# Side-chain changes at a nanobody interface with a MoaD/ThiS family protein

The target was a MoaD/ThiS family protein from Micrococcales.

Target sequence: MDGTTTLTVRYFAAASASADCEQEVLTVPAAPTVGHVTAAVLAAHPGLEALLALCSVLADGRLLRDPDAPLDGATTVDVLPPFAGG

Starting nanobody, numbered sequentially like the target: QVQLVESGGGLAKPGGSLRLSCVATGTLSNVHYRGWYRQAPGKDRELVAEIRSLGITNYADSVKGRFTISRDDAKNAVYLQMSDLKSEDTAVYYCNIGIIYFRDGTPLAEEYWGQGTRVTVSS

Predicted starting complex, target first:
């Protein structure tokens, strides 16, 4: 078994604008965590670092709650910038 | 319908402590944002502390080292431990919780605000 898999990553609003990309396929380690995905996103789009720290990450529509959270077989990841606070 | 119930405010002396609590009625999913804001008389509402979906916290400079935000995901609750209170901390404190939901495959956000709990710090 190879040690990698692919995910479709979708970027919304400011994240899409900063990445100059609405969606793409990224390669990550097999059985990936949120941390693996965010590292792959940052490698592909270094300019996203500051914004990505504020974003919510959803795997197949489920909000991931910490960097070690596994994607549990999800194939699509959504990157959503903050909607508002205050 | 979801409502936020705030508690823990009241009167404190300088140097004292208070713990604010904010608990949602019912069950919330995809909570991506938890924050505490405050508003002193004649001032704009300001961010005090926040915790994002992945656990990253942020604090206003004026409260760093004195206040700590925390959460309990099982209760959809957020807390603010306030220590070394100062007269400048006198304000009404508001809880803010944000969720993400999907409509026709599109992610949308909804925010909930508490009614506020008063904190008064005086000698």
């Amino acid at each position: 078994m190879d040690g990698t898999t692919t995910l479709t990553v979708r970027y919304f609003a400011a994240a899409s604008a900063s990445a100059d990309c609405e969606q793409e396929v990224l390669t990550v380690p097999a059985a990936p965590t949120v941390g693996h995905v965010t590292a792959a996103v940052l490698a592909a789009h270094p300019g996203l670092e500051a914004l990505l720290a504020l974003c919510s990450v959803l795997a197949d529509g489920r909000l991931l709650r910490d960097p070690d959270a596994p994607l549990d077989g999800a194939t699509t990841v959504d990157v959503l910038p903050p909607f508002a606070g205050g | 319908q979801v409502q936020l119930v705030e508690s823990g405010g009241g009167l404190a002396k300088p140097g004292g402590s208070l713990r604010l609590s904010c608990v949602a009625t019912g069950t919330l999913s995809n909570v991506h944002y938890r924050g505490w804001y405050r508003q002193a008389p004649g001032k704009d509402r300001e961010l005090v502390a926040e915790i994002r979906s992945l656990g990253i916290t942020n604090y206003a400079d004026s409260v760093k080292g004195r206040f700590t935000i925390s959460r309990d995901d099982a209760k959809n609750a957020v807390y603010l431990q306030m220590s070394d209170l100062k007269s400048e901390d006198t304000a009404v404190y508001y809880c803010n919780i944000g969720i993400i939901y999907f409509r026709d495959g599109t992610p949308l956000a909804e925010e909930y605000w508490g009614q506020g709990t008063r904190v008064t710090v005086s000698s």

All structures and outcomes described here were computed predictions, and none was measured in a laboratory.

## CDR2 and the target's loops

The first variant combined R52→Y in CDR2 with A109→Y in CDR3. The binder's R52 had only grazed target L54 and P82, while A109 lay against target F83. The variant ranked better than the start and became the best design so far. Y52 packed against target L54 and P82, and Y109 covered target L80 and F83 while hydrogen bonding to the backbone of P81. Aromatic rings plausibly suited these nonpolar surfaces, although neither change could be credited separately.

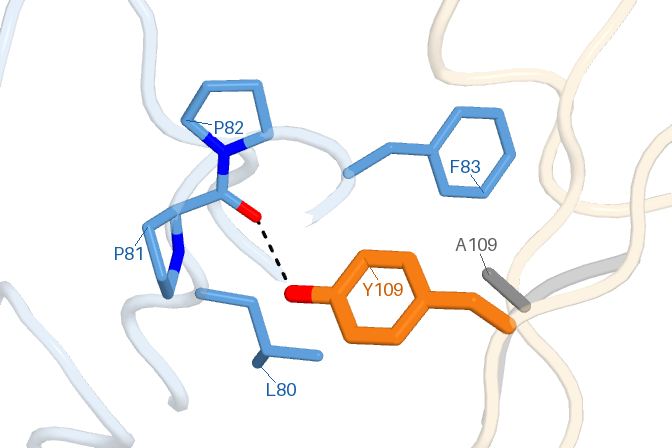
A109→Y beside target L80, P81, P82 and F83, with the old side chain in gray, the new one in orange and target residues in blue. Throughout, dashed lines are the polar contacts of just the one model drawn; the discussion ignores those that don't recur across predictions.

S53→N and L54→Y were then made together in CDR2, where S53 rested on target S56 and the binder's L54 on target R65. This variant scored far below the best design so far. It could not be placed reliably on the target, so crowding by the larger side chains remained a conjecture.

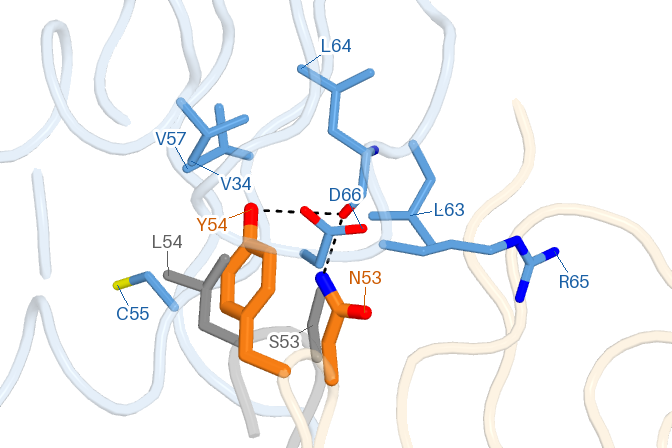
S53→N and L54→Y near target C55, V57, L63 and R65.

Another variant paired Y52→R with L54→I, altering the binder's contacts with target L54 and P82 and with target R65, respectively. It was expected to be a much weaker binder, and no dependable binding mode emerged. The starting design had accommodated arginine at position 52, so the branching of isoleucine may have contributed.

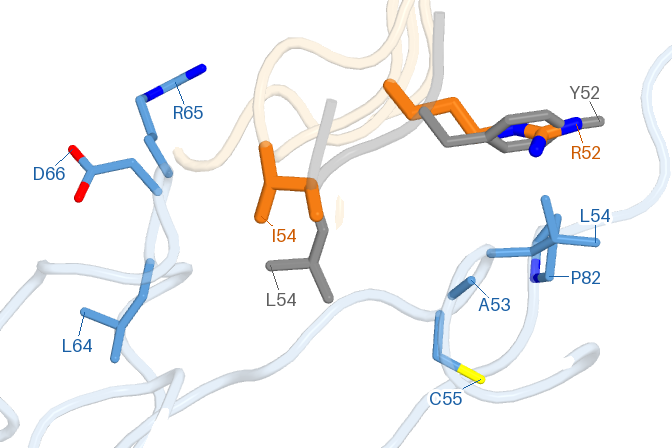
Y52→R and L54→I near target A53, L54, R65 and P82.

## CDR3 beside target F83

G98→A added a methyl group to a CDR3 position that scarcely reached target F83. The variant ranked worse. A98 did pack on F83, while the binder's H32 gained packing and a hydrogen bond with target S56, and its Y37 met target G85. These added contacts did not explain the decline.

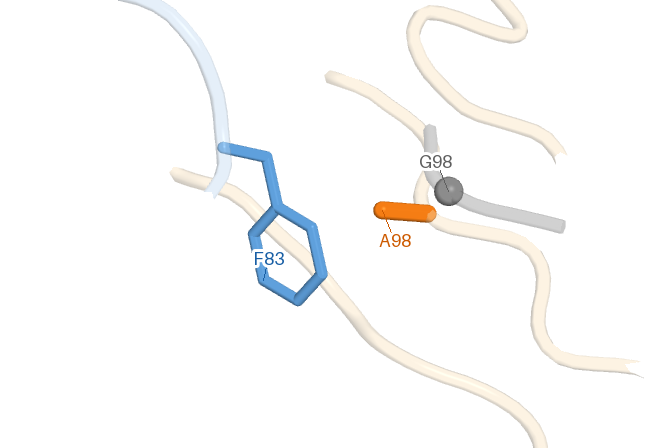
G98→A beside target F83.

G98→I put a larger, branched side chain at the same thinly contacted spot. The change was expected to help and was carried forward. I98 packed on target F83, and the binder's H32 formed hydrogen bonds to target S56 and the F83 backbone. Since alanine also reached the ring, mere contact seemed insufficient; isoleucine probably filled the space more completely.

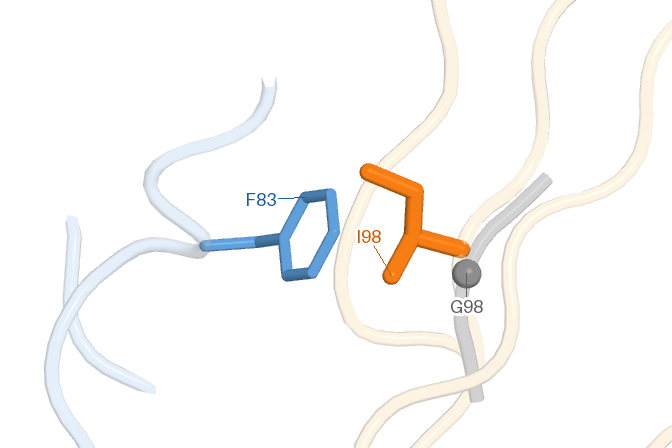
G98→I beside target F83.

## CDR2 and the neighbouring loops

S53→F, P107→W and Y109→F were introduced together. S53 had hydrogen bonded to target S56 and touched L63, P107 had lain on target F12 and L80, and Y109 had joined target L80, F83 and the P81 backbone. The variant scored far below the best design so far and lacked a credible pose. Two hydroxyl groups had gone and two bulky rings had arrived, any of which could have been responsible.

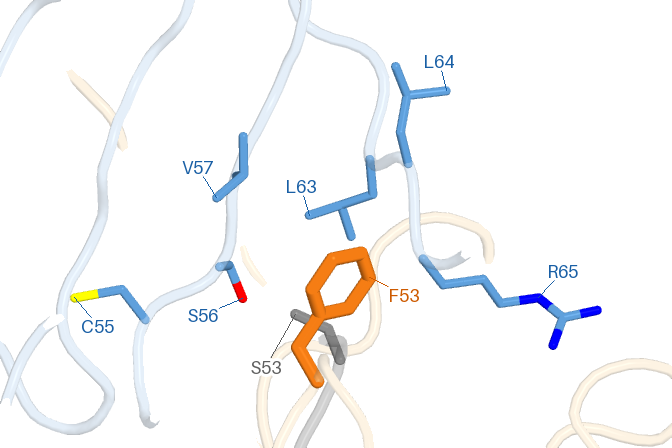
S53→F near target S56, V57, L63 and R65.

Y52→V alone replaced the ring that lay against target L54. It was expected to hurt greatly, and the complex was no longer predicted with confidence. Valine is also hydrophobic, which suggested that the position needed the reach or flat face of tyrosine.

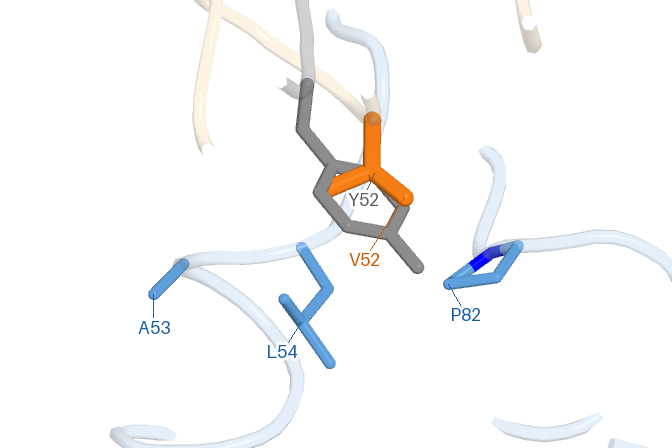
Y52→V near target A53, L54 and P82.

The next variant combined R34→Y, S53→T and Y109→F. The binder's R34 had no persistent partner, whereas S53 and Y109 hydrogen bonded to target S56 and the P81 backbone, respectively. It ranked far worse. Y34 found no partner either, and T53 kept its bond while also touching target R65. F109 retained its packing but could not bond to P81, and the binder's N30 and H32 lost their bonds to the target backbone. This thinning of polar contacts was a plausible cause.

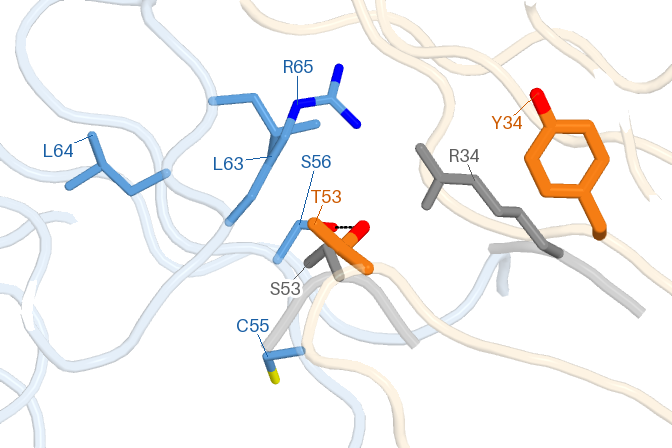
R34→Y and S53→T near target S56, L63 and R65.

I56→S exchanged the CDR2 isoleucine covering target A53 and L54 for a small polar residue. The variant was expected to be a much weaker binder and had no reliable placement. Lost nonpolar cover was one possible reason, but without a pose it could not be established.

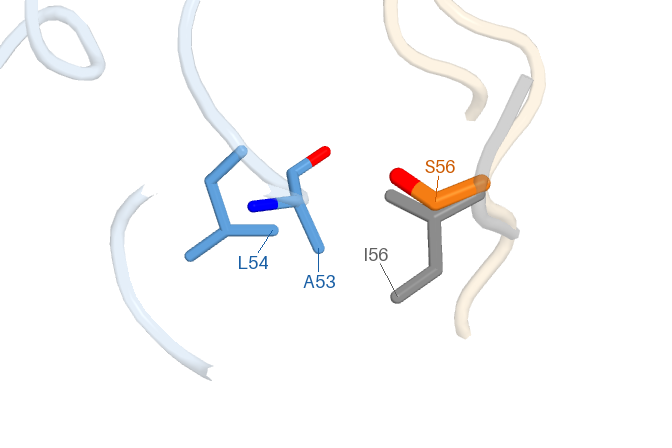
I56→S near target A53 and L54, with the variant overlaid on the earlier design's pose.

L54→V, F102→R and Y109→A followed as a set. The binder's L54 had brushed several residues, including target V34, V57 and R65. F102 had packed on target L58 and G61, and Y109 on target L80 and F83. The variant scored far below the best design so far, with its position on the target unresolved. Removing two aromatic rings probably left too little surface against the target's hydrophobic side chains.

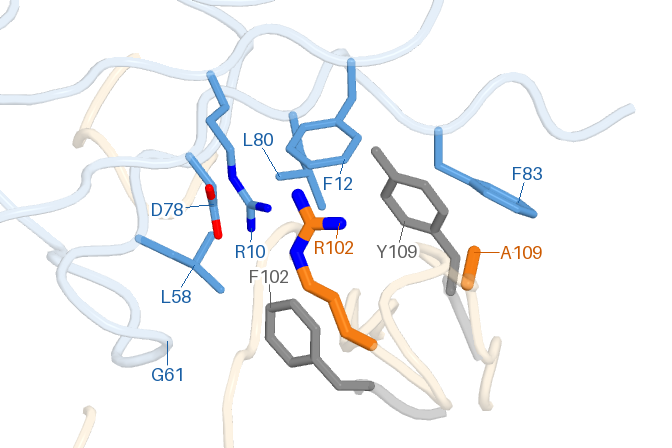
F102→R and Y109→A near target L58, G61, L80 and F83, with the variant overlaid on the earlier design's pose.

S53→V, I98→M and E111→L changed the binder's hydrogen bond partner for target S56 and two residues bordering target F83. Together they were expected to hurt substantially. V53 packed on target S56, L63 and R65 but could not form the side-chain bond. M98 only skimmed target P82, and L111 made no lasting contact. Hydrophobic character alone apparently did not preserve the fit around F83.

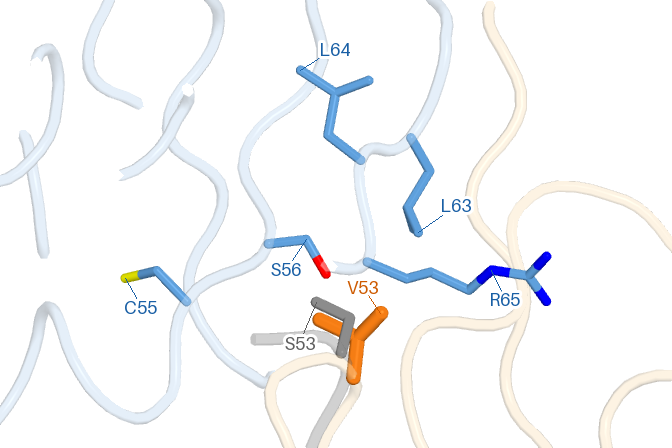
S53→V near target S56, L63 and R65.

L54→M was paired with Y109→H, altering the leucine's light contacts around target V34 and R65 and the tyrosine's hold on target L80, P81 and F83. The variant ranked far worse. M54 remained loosely engaged, and H109 kept only F83. New hydrogen bonds, from the binder's H32 to the target P81 backbone and from its G105 backbone to target R10, apparently did not compensate.

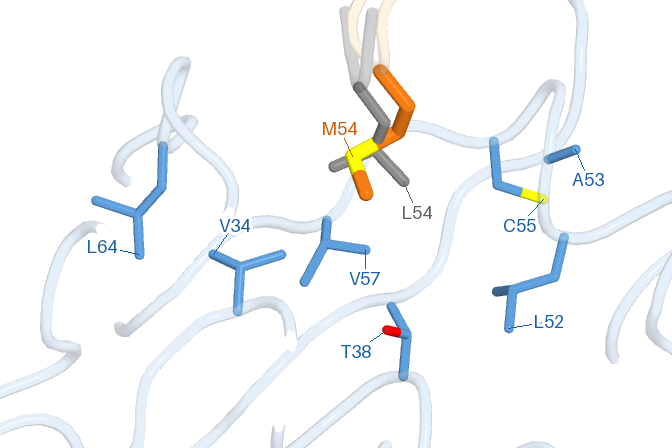
L54→M near target V34, L52, A53 and C55.

## CDR1, CDR2 and CDR3 around the target's strands

H32→V and Y33→D in CDR1 were combined with F102→Y in CDR3. H32 had hydrogen bonded to target S56 and the F83 backbone and packed on P82. Y33 had no regular partner, and F102 lay on target L58 and G61. The variant was expected to be a stronger binder, and all three changes were kept.

V32 packed on target S56 and L63, while D33 only approached target P82 and F83. Y102 preserved the ring's contacts and added packing and a hydrogen bond with target D78. The binder's N30 also reached target L58, and its V31 backbone bonded to target R65. A hydroxyl beside an aspartate and a better-seated CDR1 were both reasonable explanations, and the variant did not distinguish them.

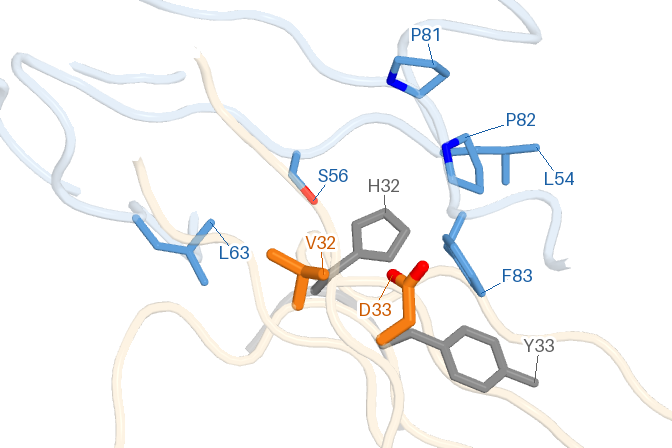
H32→V and Y33→D near target S56, L63, P82 and F83.

On this new background, I56→S was made together with S29→F. I56 still covered target A53 and L54, and S29 had no consistent contact. The variant scored about level with the best design so far and was not adopted. F29 stayed unengaged, but the binder's new S56 hydrogen bonded to the target A53 backbone. That bond may have offset the lost packing, so the earlier result with serine seemed to depend on context.

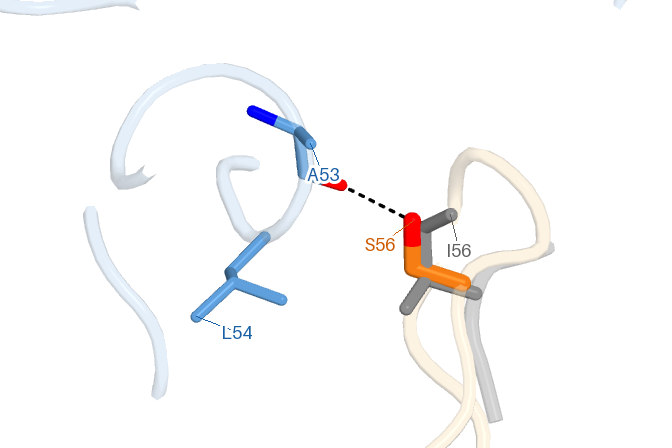
I56→S near target A53 and L54.

L54→Y, Y102→I and E111→Y replaced the binder residues facing, in turn, target R65, the target's L58, G61 and D78 patch, and target F83. The variant ranked far worse and yielded no trustworthy complex. Isoleucine could not supply the bond to D78, and either new tyrosine might have been too large, but the cause was unresolved.

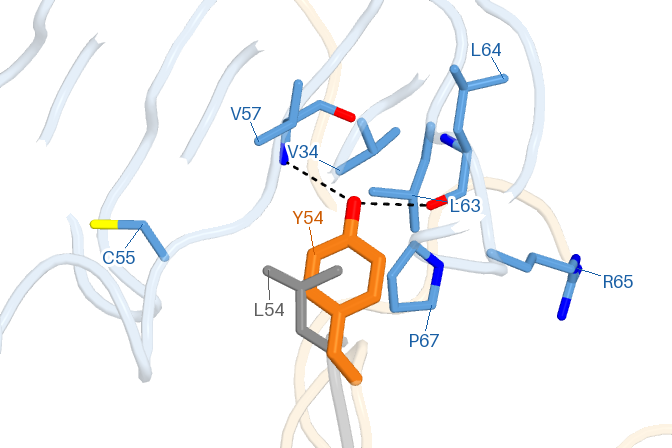
L54→Y near target V34, V57, L63 and R65.

I56→Y placed an aromatic ring where isoleucine covered target A53 and L54. It was expected to make little difference, and isoleucine was retained. Y56 touched only target L54, while the binder's S53 regained contact with target L63. In this background, position 56 appeared to accept quite different side chains.

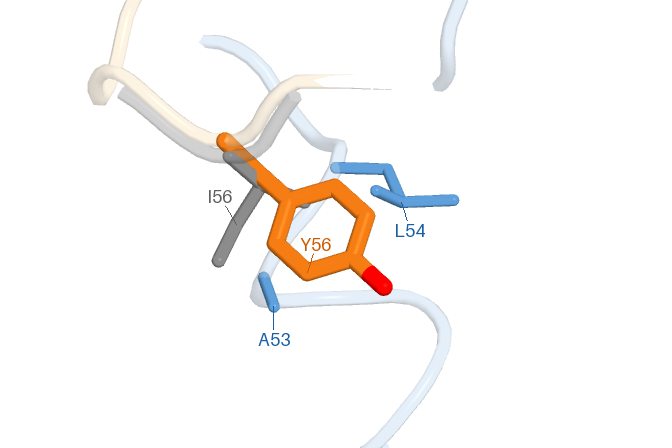
I56→Y near target A53 and L54.

Y102→N and Y109→R replaced the tyrosines that lay on target L58 and on target L80 and F83, and that bonded to D78 and P81. The variant was expected to be a far weaker binder, and its docking was uncertain. Both replacements could form hydrogen bonds, but probably could not reproduce the rings' packing.

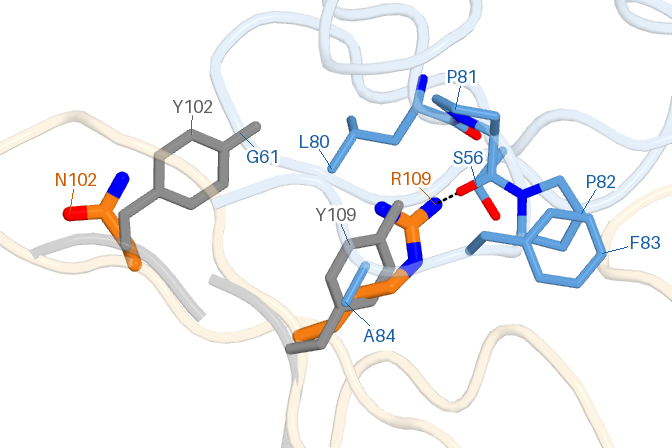
Y102→N and Y109→R near target G61, L80, P81 and F83.

V32→I, I100→L and Y109→F made three conservative changes. V32 had touched target S56 and L63, I100 target L58 and L80, and Y109 target L80, F83 and the P81 backbone. The variant scored far below the best design so far. All three positions kept their packing partners, but the hydrogen bond to P81 disappeared, as did the one between the binder's G105 and target R10. Those losses, or subtle differences in shape, may have mattered.

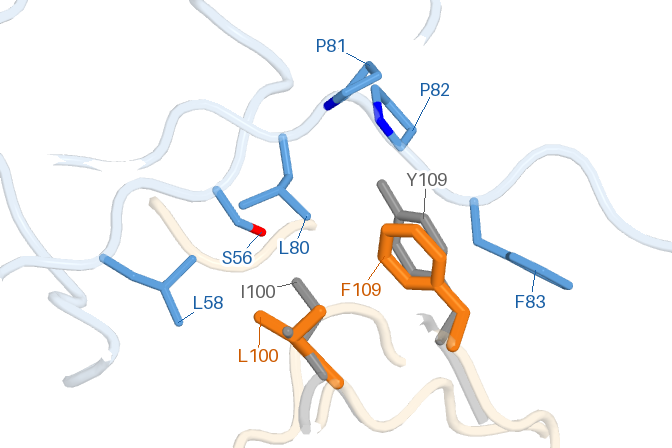
I100→L and Y109→F near target L58, L80, P81 and F83.

I100→L was also made alone, at the same contact with target L58 and L80. It ranked worse, though less severely than the triple change. L100 kept both partners, yet the binder's N30 left target L58 and the bond from V31 to target R65 was lost. The different branching may have disturbed the adjacent CDR1. The comparison also suggested that V32→I, Y109→F or both had added to the preceding decline.

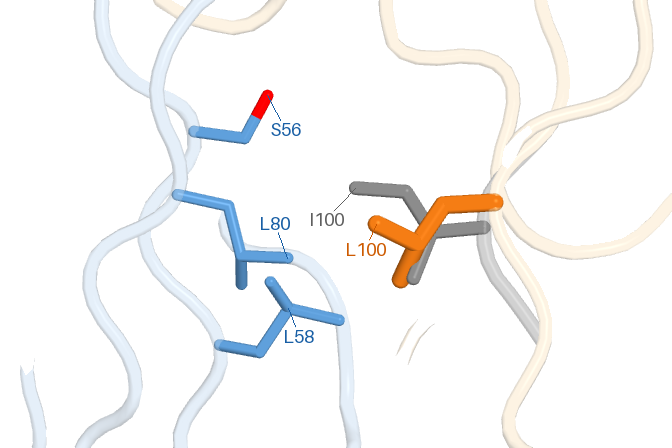
I100→L near target S56, L58 and L80.

## The interface as a whole

The best design overall carried H32→V, Y33→D, R52→Y, G98→I, F102→Y and A109→Y. It ranked far better than the start, although its interface was predicted with only moderate confidence.

Final sequence: QVQLVESGGGLAKPGGSLRLSCVATGTLSNVVDRGWYRQAPGKDRELVAEIYSLGITNYADSVKGRFTISRDDAKNAVYLQMSDLKSEDTAVYYCNIIIIYYRDGTPLYEEYWGQGTRVTVSS

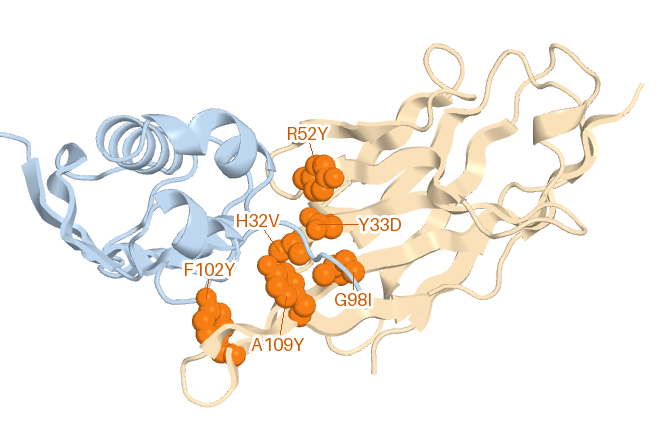
The whole final complex, with the target in pale blue, the binder in pale orange and side chains that differ from the start as orange spheres.

The predictions favored close-fitting CDR3 cover over the target's hydrophobic F12, L58, L80 and F83. Isoleucine was preferred to glycine or alanine at binder position 98 and to leucine at 100, with P107 and E111 completing the cover. Tyrosines at 102 and 109 combined packing with hydrogen bonds to target D78 and the P81 backbone. Every variant that removed Y109 fared much worse, although each carried other changes too.

In CDR2, the predictions favored tyrosine at 52 against target L54 and P82, a small serine at 53 bonded to target S56, and leucine at 54 against target R65. The evidence for 53 and 54 came only from combined changes, and position 56 was tolerant in the final background. CDR1 contributed a compact V32 on target S56 and L63, hydrogen bonds from N30 to the target's G61 and L63 backbone, and one from V31 to target R65, which also formed a salt bridge with framework D73.

The predictions argued against shortening Y52 to valine, enlarging binder positions 53 and 54, or replacing the rings at 102 and 109 with non-aromatic side chains. They also cautioned against treating similar hydrophobic residues as interchangeable, since shape and well-placed hydrogen bonds appeared to matter more than added contacts alone.